The target is a DUF3006 domain-containing protein from Lachnospiraceae, or possibly one domain of it: MNIAEGTMAVIDRIEDGIVTVELEDETIVHWKKEEMPEGIKEGYVLCYQKGQWVIDMAAYEKRKREIEEMLFDFFD

The starting binder is a nanobody: QVQLQESGGGSVQAGGSLRLSCVASGSILRIVTMDWYRQAPGKQRELVAGIFSSGIEVYGDFVKGRFTISRDNAKNTVYLQMDSLKPEDTAVYYCAAIKLGPAPKRLDYWGHGTQVTVSS

Here is the predicted structure of the unmutated complex.
């Protein structure tokens, strides 16, 4: 499967040397951990650039804030 | 791309208990909350309980400790244990799931609902 430049994904799980991610279109992809950037954690956002996944910390922080806002809205 | 199937509804006498189940299938990896809502005839749909992927639980004010939400991640199933049921709890109970993509984009999914009837 060819991953287009700029494709975004969320890391769902890192287990037994396999990283499971979900793309914006809900496609689930499994990658070997050694092919991923260092420092990845579950919930991080990745962007595909020049044949490599790169951590997108700005997108991660935006997504994290959105989750926090959802929790706040439940108490309304 | 998420399917939710509720079960466990039925009829029970006041003071009784029921346990609802909701099984999620499909592209479920980025679900951030799974929730129970209810709707009685002529009323607006209202939140009963919700559980975030973090494990944080939220409850509607009317629950007052009578209901407990829980999740079995291995089965992708969320439960609603309903105790001390009252006739006012009679409603259709709906399972809902919210996914959040990387951009982030929010997607909401709903089950078909299960009827709960509490007679005095």
């Amino acid at each position: 499967m060819n991953i287009a430049e700029g494709t975004m994904a969320v890391i769902d799980r890192i287990e037994d040397g396999i990283v499971t991610v979900e793309l914006e279109d809900e496609t689930i992809v499994h990658w070997k951990k050694e092919e991923m950037p260092e420092g990845i954690k579950e919930g991080y956002v990745l962007c595909y650039q020049k044949g490599q996944w790169v951590i997108d910390m700005a997108a991660y922080e935006k997504r994290k804030r959105e989750i926090e806002e959802m929790l706040f809205d439940f108490f309304d | 791309q998420v399917q939710l199937q509720e079960s466990g509804g039925g009829s029970v006498q006041a003071g009784g208990s029921l346990r609802l189940s909701c099984v999620a299938s499909g592209s479920i990896l980025r679900i951030v909350t799974m929730d129970w809502y209810r709707q009685a005839p002529g009323k607006q749909r209202e939140l009963v309980a919700g559980i975030f992927s973090s494990g944080i639980e939220v409850y509607g004010d009317f629950v007052k400790g009578r209901f407990t939400i829980s999740r079995d991640n291995a089965k992708n199933t969320v439960y609603l244990q309903m105790d001390s049921l009252k006739p006012e709890d009679t409603a259709v109970y709906y399972c809902a799931a919210i996914k959040l993509g990387p951009a982030p984009k929010r997607l909401d999914y709903w089950g078909h609902g299960t009827q709960v009837t509490v007679s005095s």

The site combines strands, carrying target M8, V10, D12, E22 and E26, a loop with target E24, and a helical face running from target K62 and R63 to M70, L71, F74 and F75. Numbering is sequential along each chain, not an antibody scheme. All structures and binding effects here are computed rather than measured. Each trial mutates the baseline, the best binder so far.

Problem: What does P104A/K105E do in CDR3?

Solution: The modelled interface deteriorates sharply, and no reliable pose emerges. Binder P104 rests against target K62, R63 and E66, and K105 against target E24. A glutamate beside E24 may be repelled, though either mutation could be responsible.

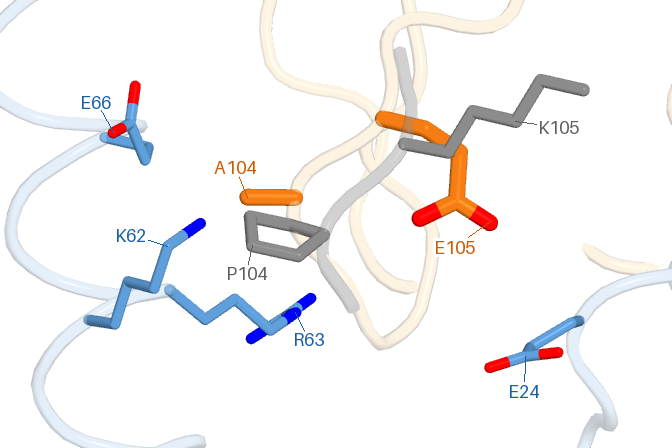
Close-up of P104A/K105E with target E24, K62, R63 and E66, showing old side chains in gray, new ones in orange and the target in blue. These views use one predicted model apiece and draw its polar contacts as dashes; the discussion ignores those that don't recur across predictions.

Problem: How does G50K/P102H, in CDR2 and CDR3, fare?

Solution: Predicted binding is much weaker, again without a dependable pose. Binder G50 has no stable target contact, whereas P102 nestles against target M8, A9, V10 and E24. A bulky, polar histidine may fit poorly there.

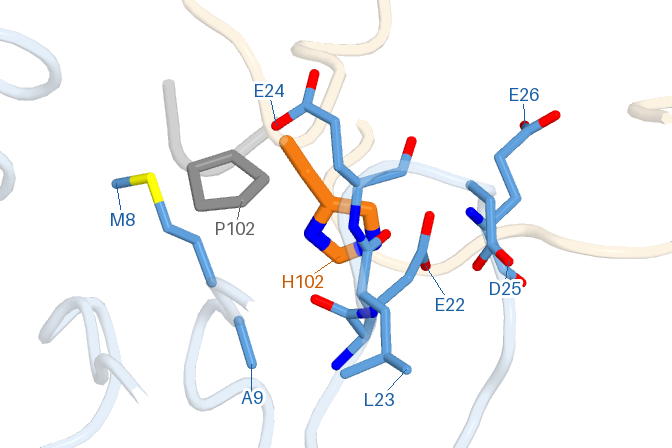
P102H, overlaid on the earlier pose, with target M8, A9 and E22 to E26.

Problem: What follows from A103S/P104A in CDR3?

Solution: The modelled interface improves, making this the baseline. Binder S103 keeps the backbone hydrogen bond to target E24, adds a side-chain bond to it, touches target M8 and bonds through backbone to target K62. A104 retains target K62 and R63 but loses E66, while P102 gains target L23. The new hydroxyl plausibly helps, and P104A's presence here casts suspicion on the earlier K105E.

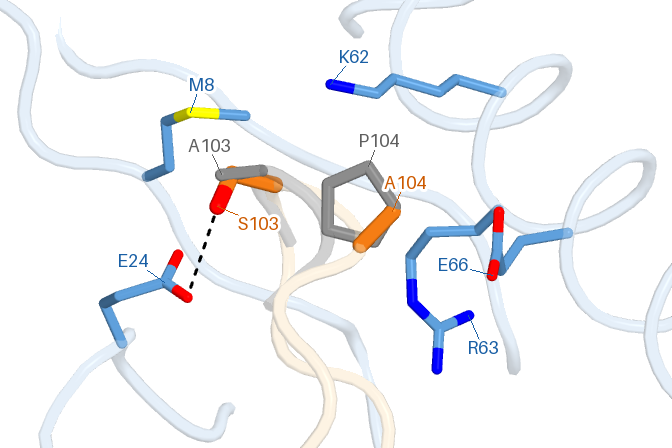
A103S/P104A with target M8, E24, K62, R63 and E66.

Problem: What about A104F/L107R, also in CDR3?

Solution: The pair is predicted to be very damaging. Binder F104 reaches only the target residues alanine does, K62 and R63. R107 stays against target E26 and bonds to the backbone of E24. However, binder K99, L100 and S103 lose packing with target E26, I67 and M8 respectively, suggesting that added bulk unsettles the loop.

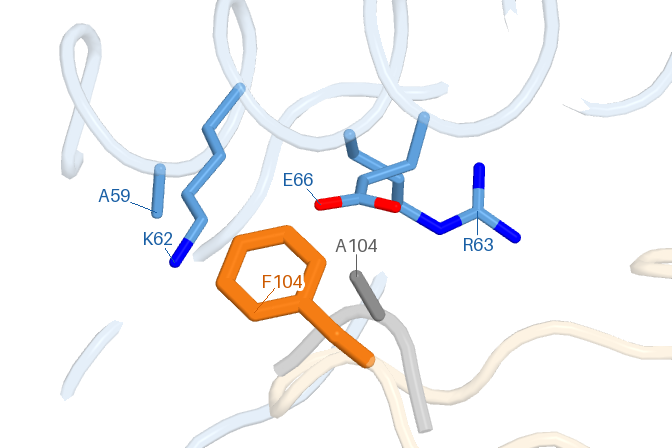
A104F with target A59, K62, R63 and E66.

Problem: What is the effect of L29Q/Y59V, in CDR1 and CDR2?

Solution: Predicted binding is weaker, and the binder adopts a different pose. Binder L29 lies against target D12, whereas Q29 only grazes target D73. Neither residue at binder 59 holds a steady contact, so any effect there is probably indirect.

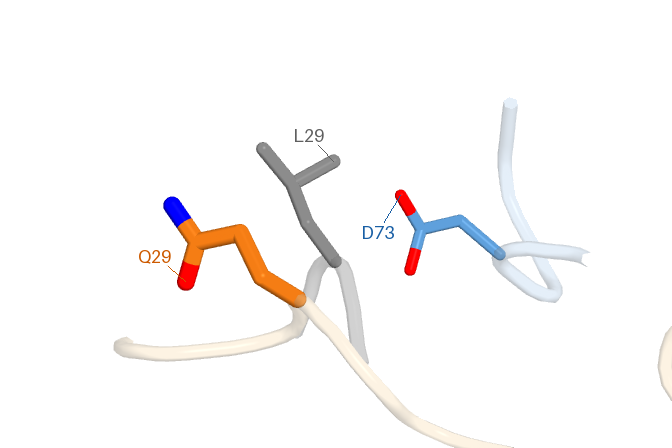
L29Q with target D73, the previous binder overlaid on the new pose.

Problem: How does CDR3 respond to G101D/A104D?

Solution: The modelled interface deteriorates badly, leaving no trustworthy pose. Binder G101 makes a backbone hydrogen bond to target R63, and A104 touches target K62 and R63. Aspartates might seem to suit those basic residues, but nearby target E24 and E66 could repel them.

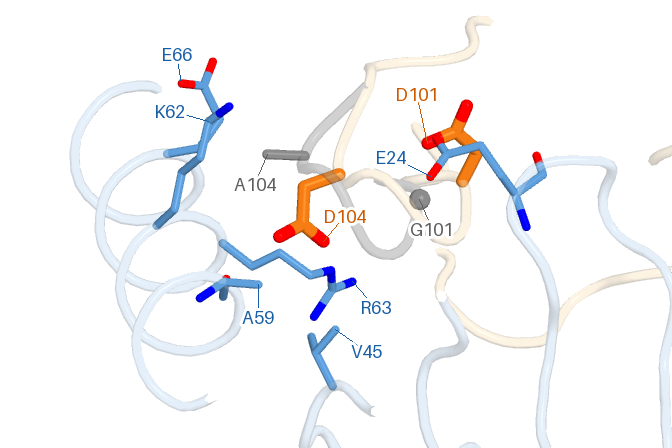
G101D/A104D, overlaid on the earlier pose, with target E24, K62, R63 and E66.

Problem: What does T33V/G101P do in CDR1 and CDR3?

Solution: It is predicted to diminish binding greatly. Binder T33 only brushes target M70, while V33 reaches target F74. P101 meets target E24 and keeps the bond to R63. Yet binder S103 loses target M8 and L107 loses target E26, perhaps because proline constrains the loop.

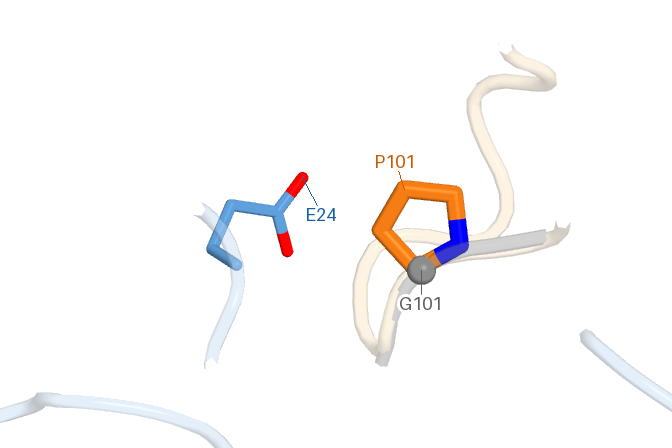
G101P with target E24.

Problem: And T33L alone, in CDR1?

Solution: It is predicted to boost binding and joins the baseline. Where threonine skims target M70, leucine sits against target F74, although binder V58 loses target F75 in this model. A longer, nonpolar side chain appears to suit this hydrophobic helical face.

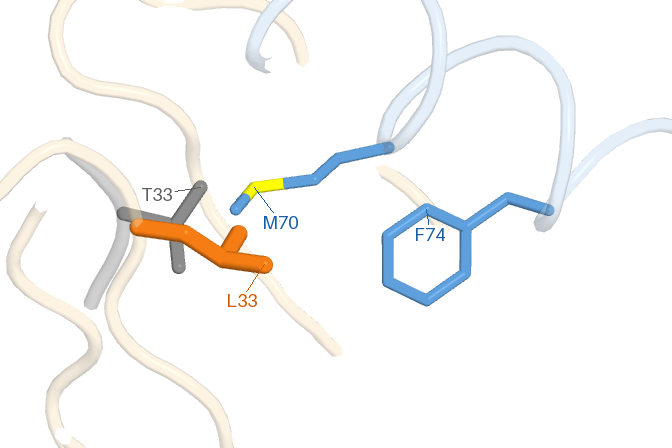
T33L with target M70 and F74.

Problem: What comes of R30N/G101L, in CDR1 and CDR3?

Solution: Predicted binding is stronger, and both mutations are carried forward. Binder R30 forms a salt bridge with target D12 but lies near the like-charged target R63. N30 gives up both, stays against target V10 and E22, and hydrogen-bonds to E22. L101 adds contact with target E24 while preserving the backbone bond to R63. Charge relief and extra packing could each contribute.

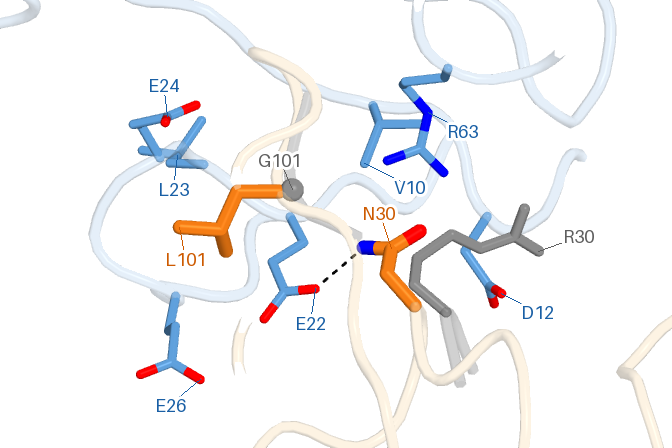
R30N/G101L with target V10, D12, E22, E24 and R63.

Problem: How does S27F/S103D, in CDR1 and CDR3, compare?

Solution: It is predicted to be very harmful. Binder F27 cannot make serine's hydrogen bond to target E26 and only skims that area. D103 keeps target M8 but loses its bonds to target E24, plausibly through repulsion. Binder Q1, L100 and L101 also lose contacts with target E26, E66 and E24 respectively.

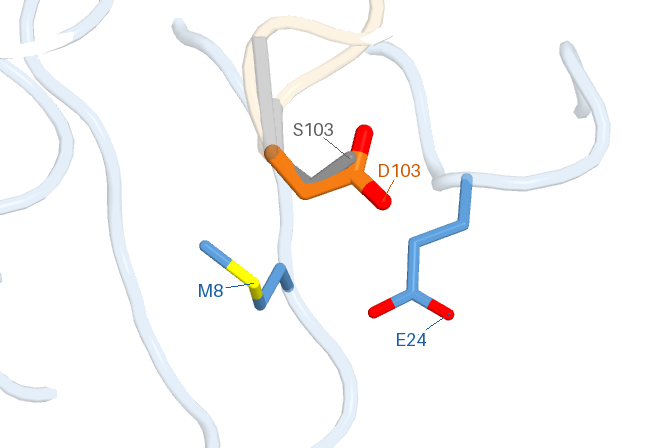
S103D with target M8 and E24.

Problem: What happens with V58F/S103A, in CDR2 and CDR3?

Solution: The modelled interface deteriorates greatly. Binder F58 touches target F74 and F75, as valine does in this baseline. A103 keeps the backbone bond to target E24 but loses the side-chain bond and target M8, and N30 loses packing with target E22. This fits a useful hydroxyl at 103, though crowding by F58 may contribute.

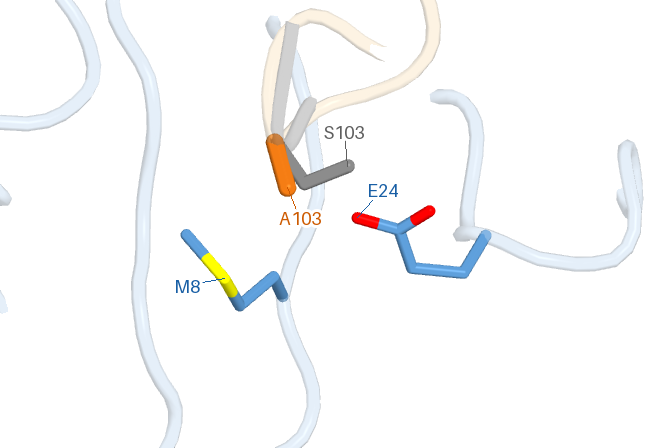
S103A with target M8 and E24.

Problem: What does L101I/P102L do to CDR3?

Solution: Predicted binding is far weaker. Binder I101 still touches target E24 but loses the bond to R63, and L102 trades target L23 for V45. Binder A104 leaves target K62 and R63, and S27 loses its bond to target E26. Even these hydrophobic replacements seem to reshape the loop.

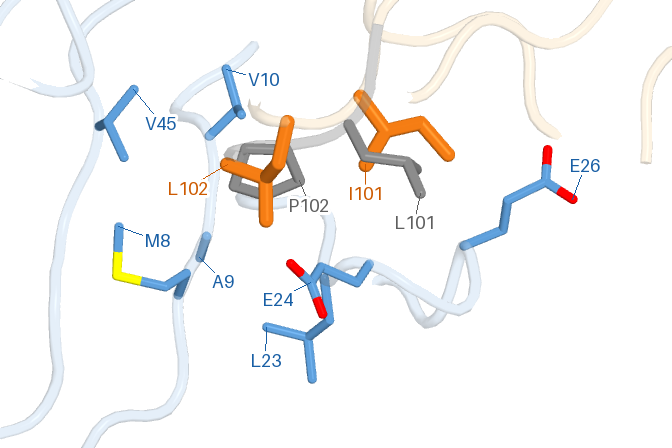
L101I/P102L with target M8, V10, L23, E24 and V45.

Problem: How does V32F/D35I, in CDR1, turn out?

Solution: It is predicted to be highly damaging, and the pose shifts. Binder F32 keeps target I67 but loses M70. I35 reaches target F75, where aspartate only grazes F74, and L100 loses target E66 and M70. The larger ring may push the binder out of register with the helix.

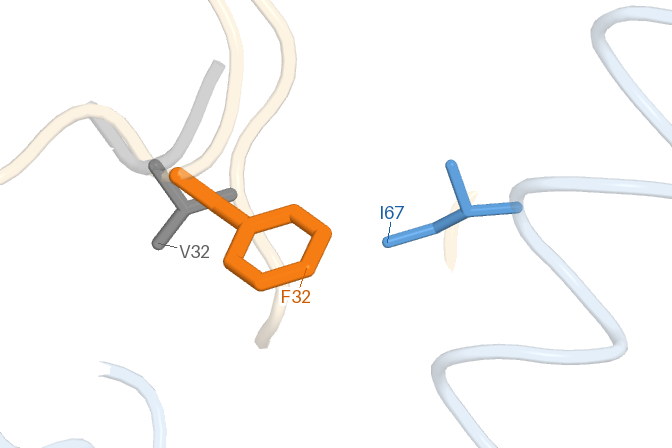
V32F with target I67, the previous binder overlaid on the new pose.

Problem: What about L101P alone, in CDR3?

Solution: It is predicted to diminish binding. Binder P101 still meets target E24, but the backbone bond to R63 disappears, and a new contact between binder R106 and target M70 does not compensate. Proline kept that bond in T33V/G101P, so restricted loop geometry may be the broader difficulty.

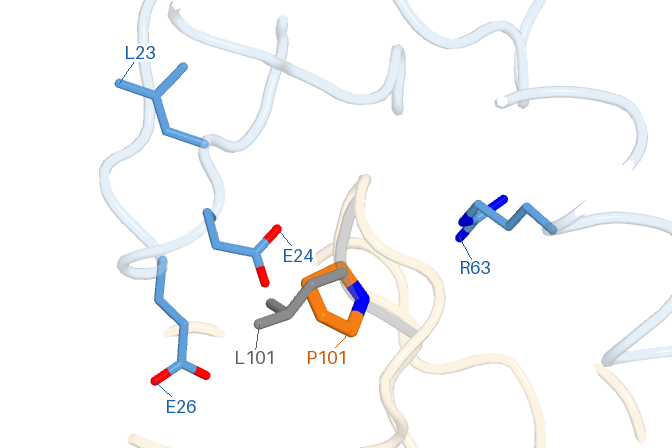
L101P with target L23, E24, E26 and R63.

Problem: What is the result of L33T/S103P, in CDR1 and CDR3?

Solution: Predicted binding is much weaker. Binder T33 only brushes target M70 and F74, undoing leucine's packing. P103 retains target M8 but, lacking both a hydroxyl and a backbone NH, makes no bond to target E24. Binder L101 gains target E22 and E26 but loses its R63 bond, while P102 exchanges target L23 and E24 for V45.

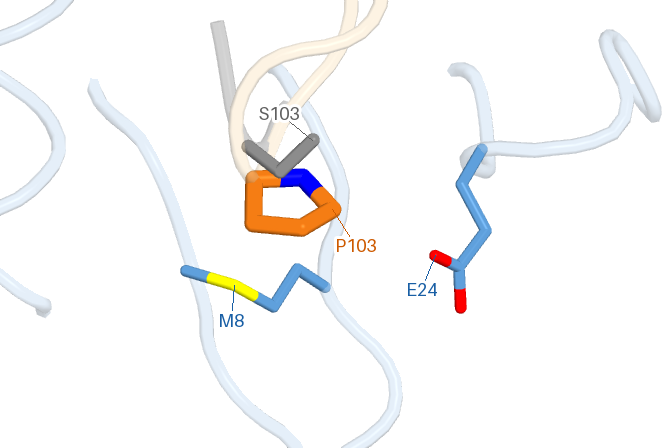
S103P with target M8 and E24.

Problem: How does F52I fare in CDR2?

Solution: The modelled interface deteriorates markedly. Binder F52 spans target I67, M70, L71 and F74, while isoleucine keeps only L71. Binder D35 and R106 gain target F74 and M70 respectively, but these contacts apparently cannot replace a broad aromatic ring.

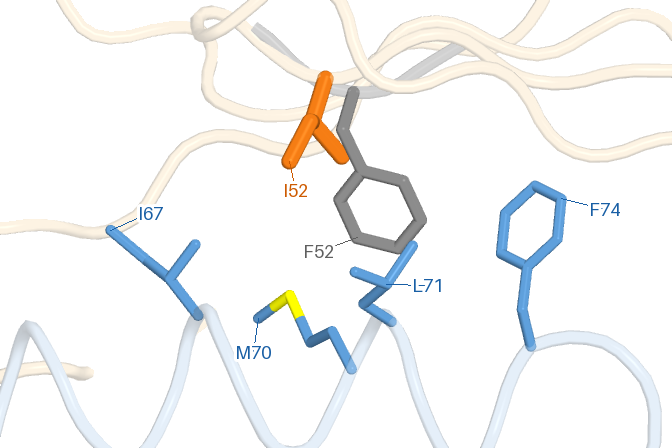
F52I with target I67, M70, L71 and F74.

Problem: What does S27L/L29I do in CDR1?

Solution: The pair is predicted to be very harmful. Neither new residue holds a steady contact, so binder 27 loses its bond to target E26 and 29 loses target D12 and I28. Binder I31 picks up D12, but Q1 and N30 lose their bonds to target E26 and E22, suggesting that CDR1 rearranges.

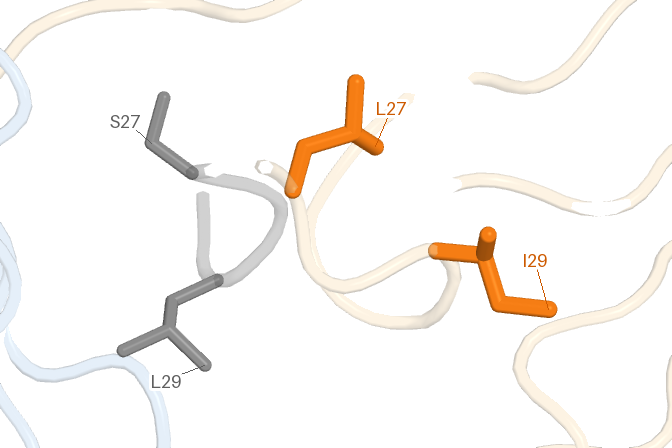
S27L/L29I, the previous binder overlaid on the new pose, with no target residue in drawing range.

Problem: What follows from P102S in CDR3?

Solution: Predicted binding is weaker. Binder S102 keeps target M8 and A9, gains V45 and hydrogen-bonds to E24, but loses proline's packing with target V10, L23 and E24. The ring's fit and rigidity seem to matter more than the new bonds.

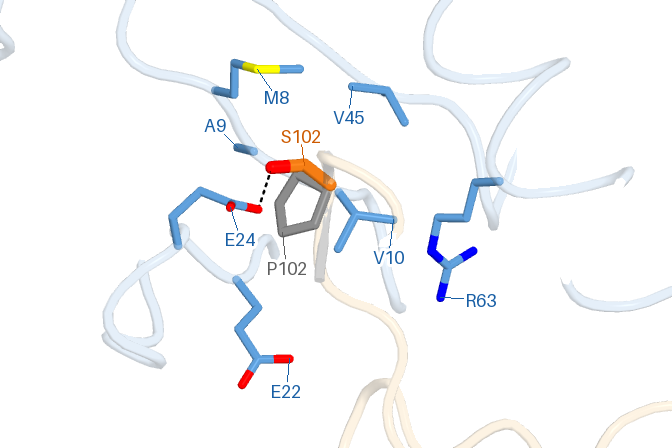
P102S with target M8, A9, V10, E24 and V45.

The best design carries R30N/T33L/G101L/A103S/P104A. Its interface is modelled with confidence, and its predicted binding is far stronger than that of the start.

Its sequence is: QVQLQESGGGSVQAGGSLRLSCVASGSILNIVLMDWYRQAPGKQRELVAGIFSSGIEVYGDFVKGRFTISRDNAKNTVYLQMDSLKPEDTAVYYCAAIKLLPSAKRLDYWGHGTQVTVSS

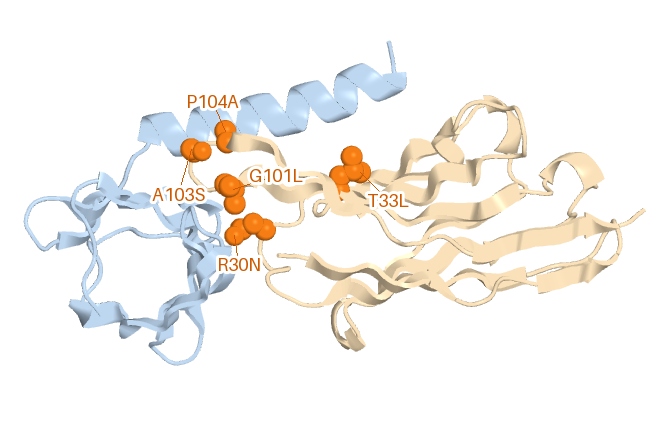
The final complex, with the target in pale blue, the binder in pale orange and mutated side chains as orange spheres.

Against the target's helical face from I67 to F75, the predictions favor a hydrophobic surface: aromatic F52 and leucine at binder 33, supported by V32, V58 and L100. Against the target's strands and R63, they favor a closely fitted CDR3, with leucine at 101, proline at 102, a hydroxyl at 103 and a small residue at 104. Target E22, E24 and E26 are best met by the hydrogen-bond donors of binder S27, N30, S103 and Y109 and the positive charge of K99.

The predictions argue against shrinking binder F52, replacing P102 or putting proline at 101. Less certainly, because the mutations come in pairs, they also disfavor acidic residues near target E24, changes to binder S27 or L29, and bulky rings at binder 32, 58 or 104.